Designing a minibinder against a baculovirus 11.5 kDa protein

The binder covers a mostly helical surface where exposed aromatic and aliphatic side chains lie among asparagines, glutamines and a few charges. This surface belongs to the uncharacterized 11.5 kDa protein in the IAP2-VLF1 intergenic region of Autographa californica nuclear polyhedrosis virus.

Target: MNTSVDVVTKLIHLQNNVLDIMREVDQYLNSDTPDYTIESLNAPGKQFDFLDEMLTKKLIESNAIVFDEKSKNLKIIHNNINMCLNWCINLITIKHYVQ

Starting binder, 76 residues: DSNMSPGERSEYERRRRKLARFLMRKFIPEGKKNIEELKRQIAEAEEDGDTPKSTVENYKKMLAIKQLQLAIVMAH

All structures here are computed models, and all outcomes are predictions rather than measurements. Each design changes the parent, the best binder so far, which stays in place unless a replacement is stated. In each contact, the binder's residue comes first and its target partners follow.

1. Problem: In the binder's second helix, Ile65 touches Met22 and Gln69 hydrogen-bonds to Trp87 and the Met22 backbone; in its first, Asp48 grazes Asn73. How would D48T+I65M+Q69F change the interaction?

Solution: It likely wouldn't change predicted binding. The binder shifts, with Met65 reaching Val18, Leu19 and Cys84, and Phe69 lying against Trp87. Added packing may offset the lost hydrogen bonds.

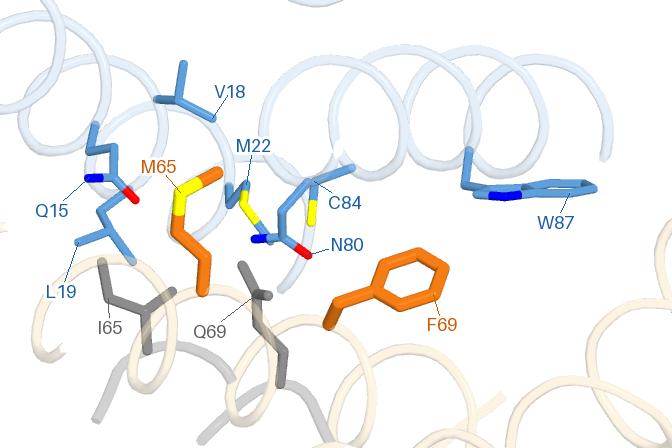
I65M+Q69F near target Leu19, Met22 and Trp87, with the parent overlaid on the new pose (old side chains gray, new orange, target blue). Dashes in these pictures mark polar contacts in a single prediction; the text follows the consensus of the predictions, so the two can differ.

2. Problem: Binder Phe27 rests on Trp87, Asn90, Leu91 and Ile94; Met62 on Gln15, Val18, Leu19, Met22 and Cys84; Lys66 on Met22, Cys84 and Trp87. Does F27M+M62F+K66A do anything to binding?

Solution: Yes, it greatly weakens predicted binding. No reliable docking emerges, perhaps because both hydrophobic patches are disturbed together.

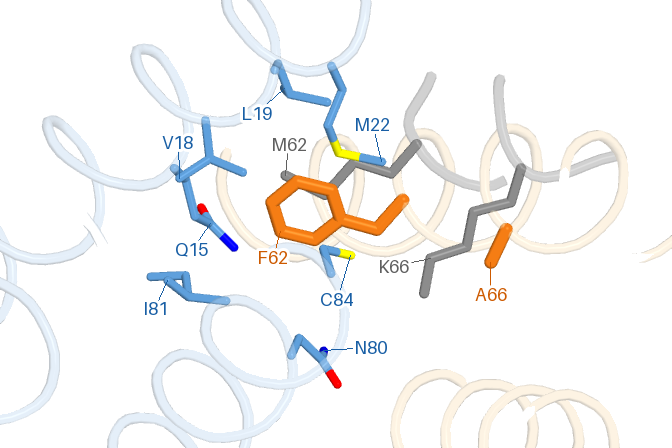
M62F+K66A near target Val18, Met22 and Cys84.

3. Problem: Binder Arg16 touches Tyr97, Leu70 grazes Trp87, and Ile72 meets Leu29. How does R16W+L70M+I72W alter recognition?

Solution: Predicted recognition worsens sharply. The binder's placement becomes uncertain; two tryptophans may be too bulky.

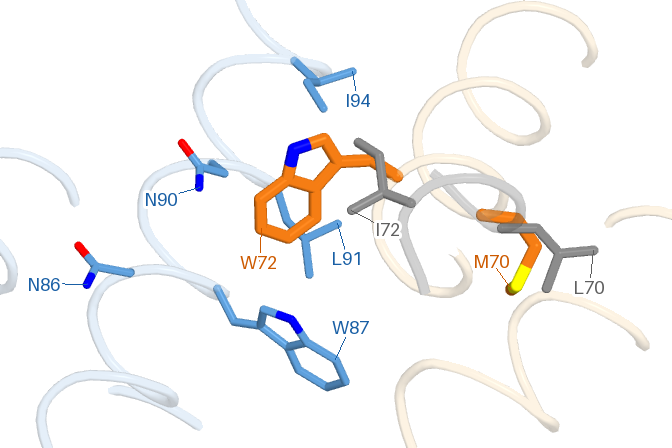
L70M+I72W near target Trp87, Leu91 and Ile94, with the parent overlaid on the new pose.

4. Problem: Binder Asn34 touches Trp87, Asn58 hydrogen-bonds to Gln15 and Asn16, and Gln69 to Met22 and Trp87. Before I order N34F+N58Y+Q69W, does it hurt binding?

Solution: Yes, predicted binding suffers badly. No dependable complex results, plausibly because large rings displace compact hydrogen-bonding amides.

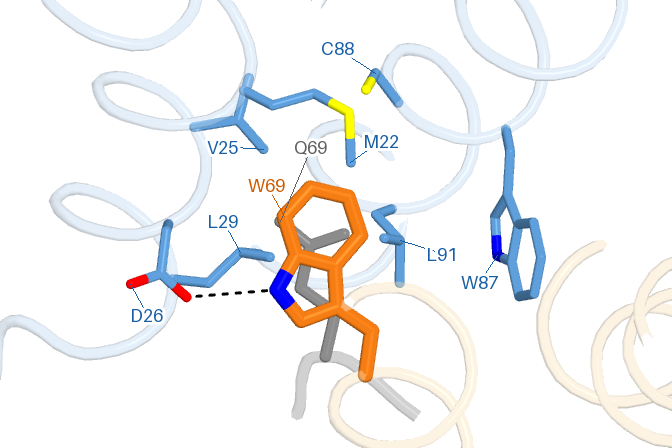
Q69W near target Met22, Leu29 and Trp87.

5. Problem: Binder Met24 covers Ile94 and Val98, Lys26 has no lasting partner, and Gln41 brushes Ile76 and Asn80. Does M24R+K26E+Q41N enhance binding?

Solution: No, it greatly reduces predicted binding. Asn41 meets Ile76, but Arg24 disengages, and binder Arg16 and Arg17 leave Tyr97. Charge probably suits Met24's nonpolar site poorly.

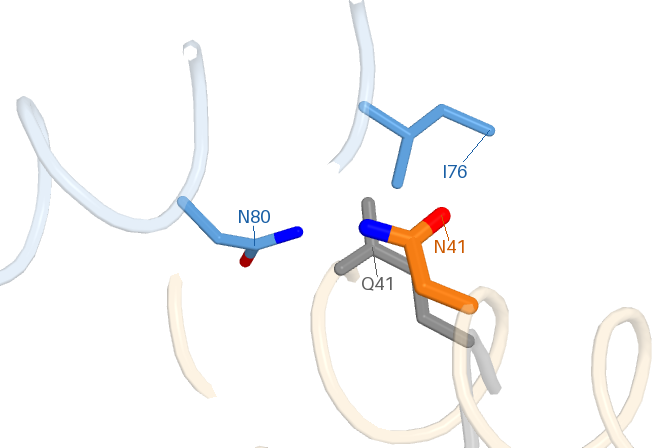
Q41N beside target Ile76 and Asn80.

6. Problem: Binder Arg16 and Arg17 lean on Tyr97, Arg21 skims Val98, and Phe27 covers the Trp87 patch. Verdict on R16Y+R17M+R21F+F27M?

Solution: Strongly detrimental in the model, with no trustworthy placement. Losing the Phe27 ring, as in design 2, may contribute, though neither design isolates it.

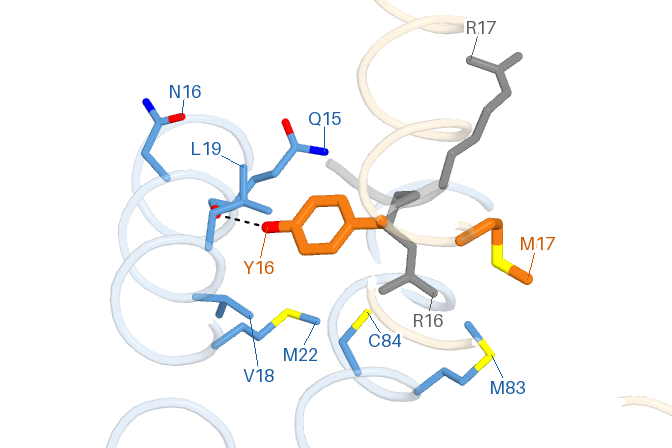
R16Y+R17M near target Gln15, Leu19 and Met22, with the parent overlaid on the new pose.

7. Problem: Binder Ile35 touches Trp87, Gln41 brushes Ile76, Asn58 bonds to Gln15 and Asn16, and Lys61 lies on Leu19 near the like-charged Arg23. How would I35M+Q41F+N58D+K61L change the interaction?

Solution: It is predicted to weaken it greatly, leaving no convincing arrangement. Any relief of charge repulsion is apparently outweighed.

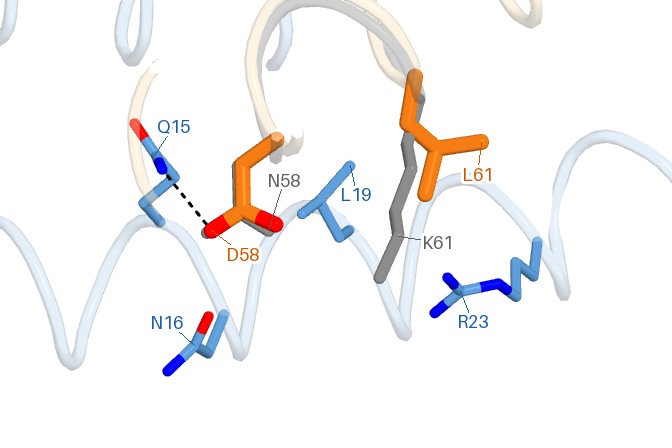
N58D+K61L near target Gln15, Asn16, Leu19 and Arg23.

8. Problem: Binder Ala45 and Asp50 lack steady partners, Asp48 grazes Asn73, and Tyr59 meets Asn80. Does A45L+D48S+D50E+Y59I do anything to binding?

Solution: Yes, it strengthens predicted binding and becomes the parent. Leu45 packs against Asn73 and Ile76, Ser48 hydrogen-bonds to Asn73, Ile59 keeps Asn80, and Glu44 gains a salt bridge to Lys72. Anchoring the end of the binder's first helix probably helps.

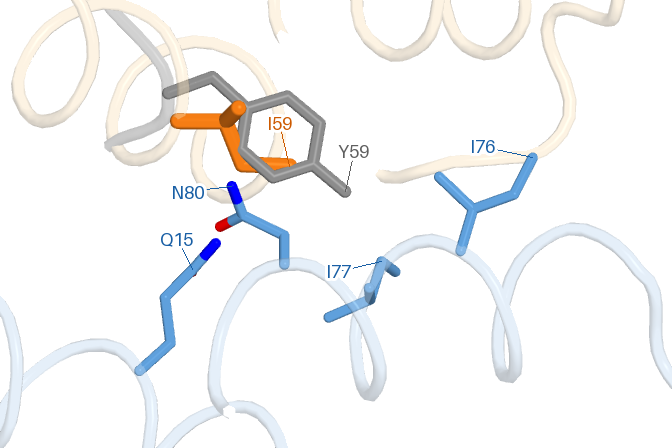
Y59I near target Ile76, Ile77 and Asn80.

9. Problem: Binder Arg21 skims Val98, while Met62 and Lys66 share Met22 and Cys84. How does R21L+M62H+K66F alter recognition?

Solution: Modelled recognition worsens. His62 keeps its neighbours and bonds to the Gln15 backbone, but Phe66 loses Cys84, and binder Asn34 and Ile35 leave Trp87. Histidine may be too polar for its site, and phenylalanine may crowd target Trp87.

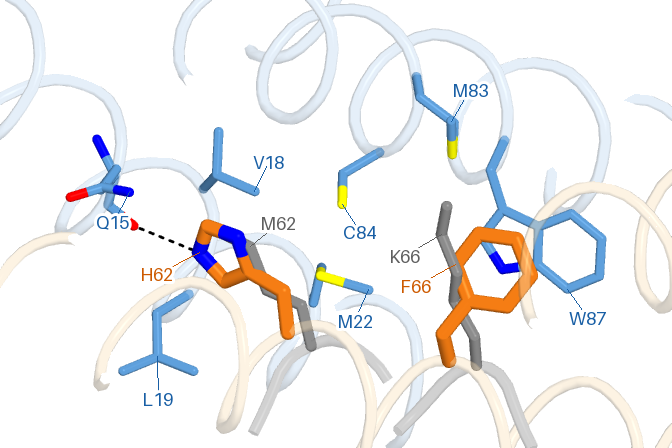
M62H+K66F near target Gln15, Met22 and Trp87.

10. Problem: Binder Asn34 touches Met83 and Trp87, Gln69 bonds to Met22 and Trp87, and the terminal His76 meets Gln99. Before I order N34D+Q69S+H76Q, does it hurt binding?

Solution: Yes, predicted binding probably suffers. Asp34 loses Trp87, and Ser69 makes neither hydrogen bond, presumably being too short.

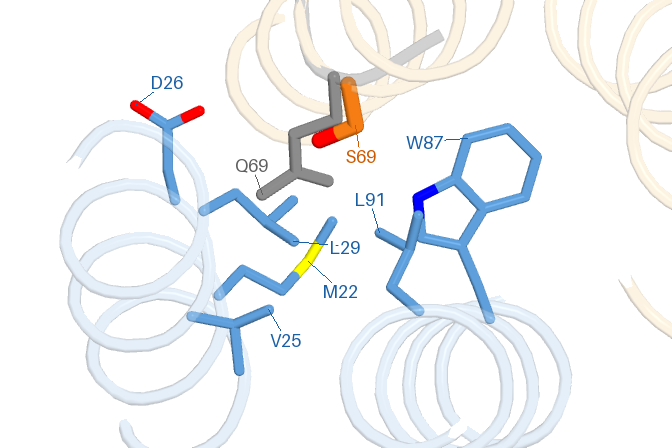
Q69S near target Met22, Trp87 and Leu91.

11. Problem: Binder Leu38 grazes Asn80, Thr55 rests on Ile77, and Ile72 now only brushes Leu29 and its neighbours. Does L38T+T55V+I72M enhance binding?

Solution: Yes, it enhances predicted binding and becomes the parent. Val55 adds Ile12, Met72 settles on Leu29, and Thr38 stays peripheral. Better nonpolar packing at both ends of the second helix is the likely reason.

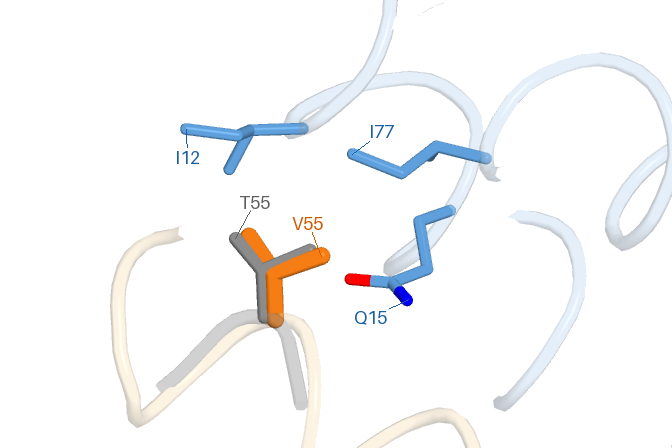
T55V near target Ile12, Gln15 and Ile77.

12. Problem: Binder Ile35 touches Trp87, Leu45 spans Asn73, Ile76 and Ile77, Ile59 meets Asn80, and Met62 fills the site around Val18. Verdict on I35F+L45Q+I59T+M62Q?

Solution: Detrimental, by prediction. Gln45 and Thr59 gain hydrogen bonds, but Gln45 loses both isoleucines and Gln62 keeps only Leu19 and Cys84. The bonds seemingly cannot repay the lost hydrophobic packing.

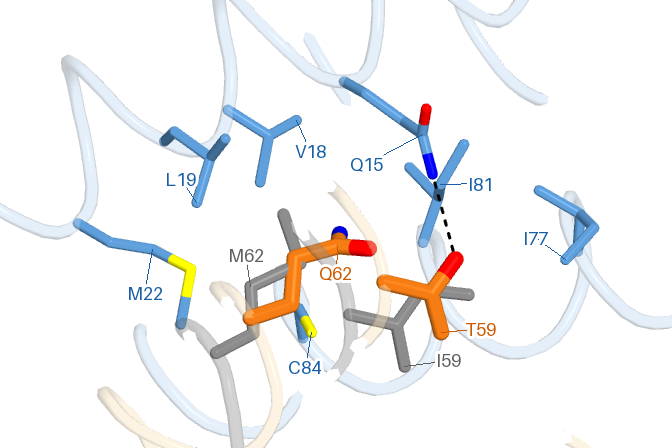
I59T+M62Q near target Gln15, Leu19 and Cys84.

13. Problem: Binder Ile28 has no steady partner, Gln41 now bonds to Asn80, and Lys66 touches Met22, Cys84 and Trp87. How would I28V+Q41N+K66M change the interaction?

Solution: It likely wouldn't change computed binding. Asn41 retains only Ile76, while Met66 lies on Met83 and Trp87, perhaps standing in for lysine's long carbon chain.

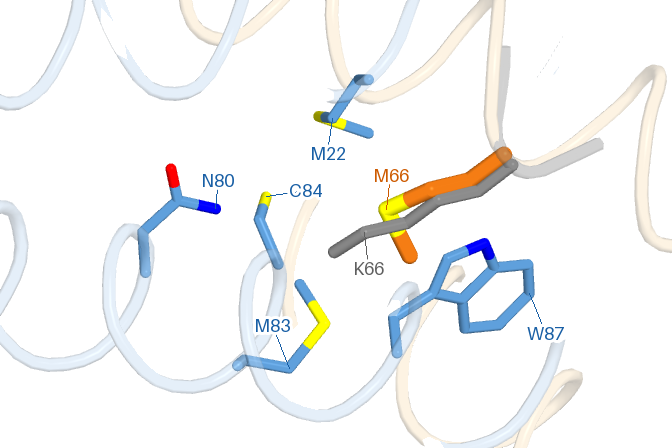
K66M near target Met22, Met83 and Trp87.

14. Problem: Binder Thr38 grazes Asn80 and Met83, Val55 touches Ile12 and Ile77, and Met62 reaches from Gln15 to Cys84. Does T38N+V55H+M62I do anything to binding?

Solution: Yes, it weakens predicted binding. Asn38 bonds to Asn80 and His55 keeps its partners, but Ile62 loses Gln15 and binder Glu44 loses its salt bridge. Branched isoleucine and polar histidine may fit less snugly.

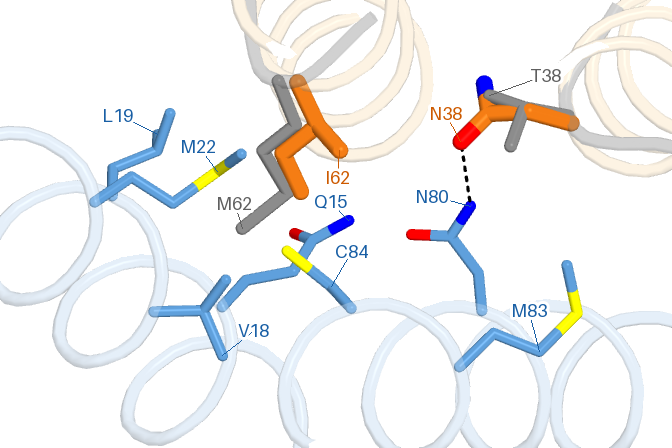
T38N+M62I near target Gln15, Met22 and Asn80.

15. Problem: Binder Arg16 bonds to the His96 and Tyr97 backbones, and Asn34 to the Met83 backbone; Phe27 and Lys66 flank Trp87. How does R16E+F27I+N34Y+K66V alter recognition?

Solution: Predicted recognition worsens slightly. Those bonds disappear and Val66 keeps only Trp87, but Ile27 retains all of phenylalanine's partners, which may limit the damage.

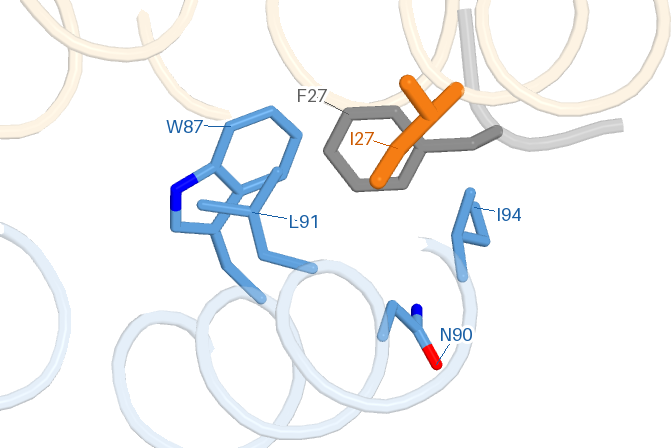
F27I near target Trp87, Asn90, Leu91 and Ile94.

16. Problem: Binder Leu23 touches Ile94 and Tyr97, Gln41 bonds to Asn80, and Gln69 now bonds to Asp26 and Trp87. Before I order L23F+Q41S+Q69R, does it hurt binding?

Solution: No, it is predicted to be essentially neutral. Arg69 forms a salt bridge with Asp26 and bonds to Asn30, possibly balancing the contacts that Phe23 and Ser41 give up.

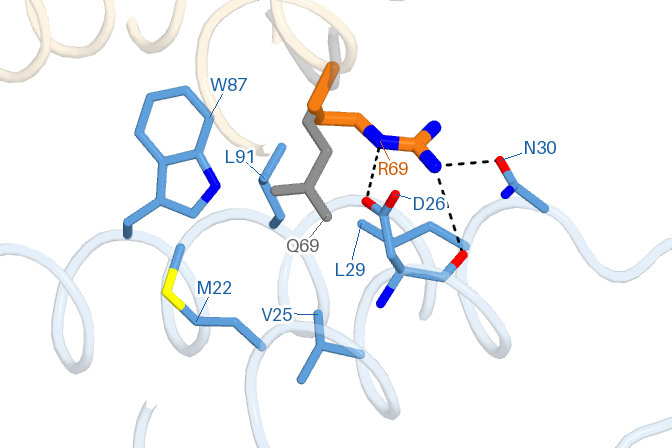
Q69R near target Asp26, Asn30 and Trp87.

17. Problem: Binder Leu19 rests on Tyr97, while Glu13 and Leu68 lack steady partners. Does E13Q+L19M+L68K enhance binding?

Solution: Yes, it enhances predicted binding and is kept. Met19 stays on Tyr97, Gln13 grazes Gln99, and Lys68 just reaches Asp26. Charge attraction may help, but these light contacts don't clearly explain the gain.

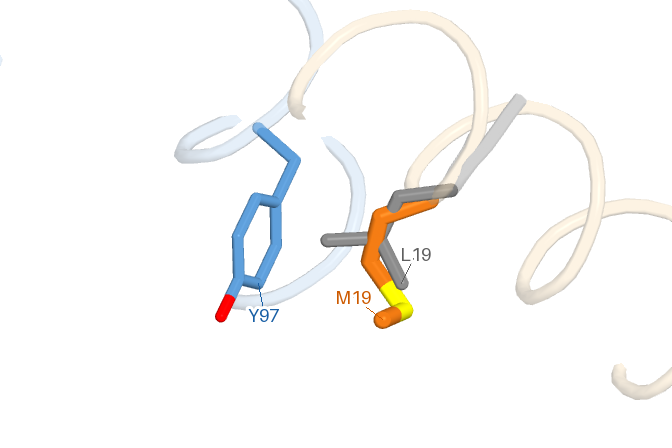
L19M beside target Tyr97.

Design 17, carrying the changes of designs 8 and 11 as well, ranks best overall. Its modelled interface is confident, and its predicted binding is far better than the starting binder's.

Final binder: DSNMSPGERSEYQRRRRKMARFLMRKFIPEGKKNIEETKRQIAELEESGETPKSVVENIKKMLAIKQKQLAMVMAH

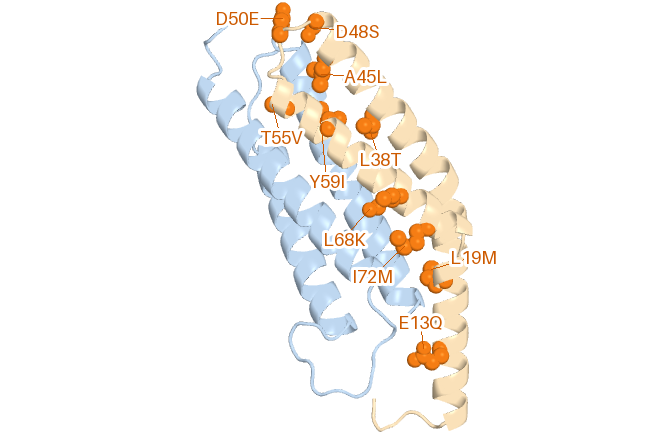
The final complex, with the target pale blue, the binder pale orange and side chains differing from the start as orange spheres.

The predictions favor a hydrophobic centre: flexible Met62 against target Val18, Leu19, Met22 and Cys84, Phe27 over Trp87 and Leu91, and Leu23 and Met24 on Ile94. They favor extending this with nonpolar Leu45 and Val55 near target Ile77, and methionines at binder positions 19 and 72. Around these, binder Arg16, Asn34, Ser48 and Asn58 supply hydrogen bonds. Long side chains suit positions 66 (lysine or methionine) and 69 (glutamine or arginine).

The predictions disfavor replacing Met62, putting charge at binder position 24, giving up Phe27 or Asn58, and adding several bulky aromatics at once. Because every design combines changes, these single-position preferences remain inferences.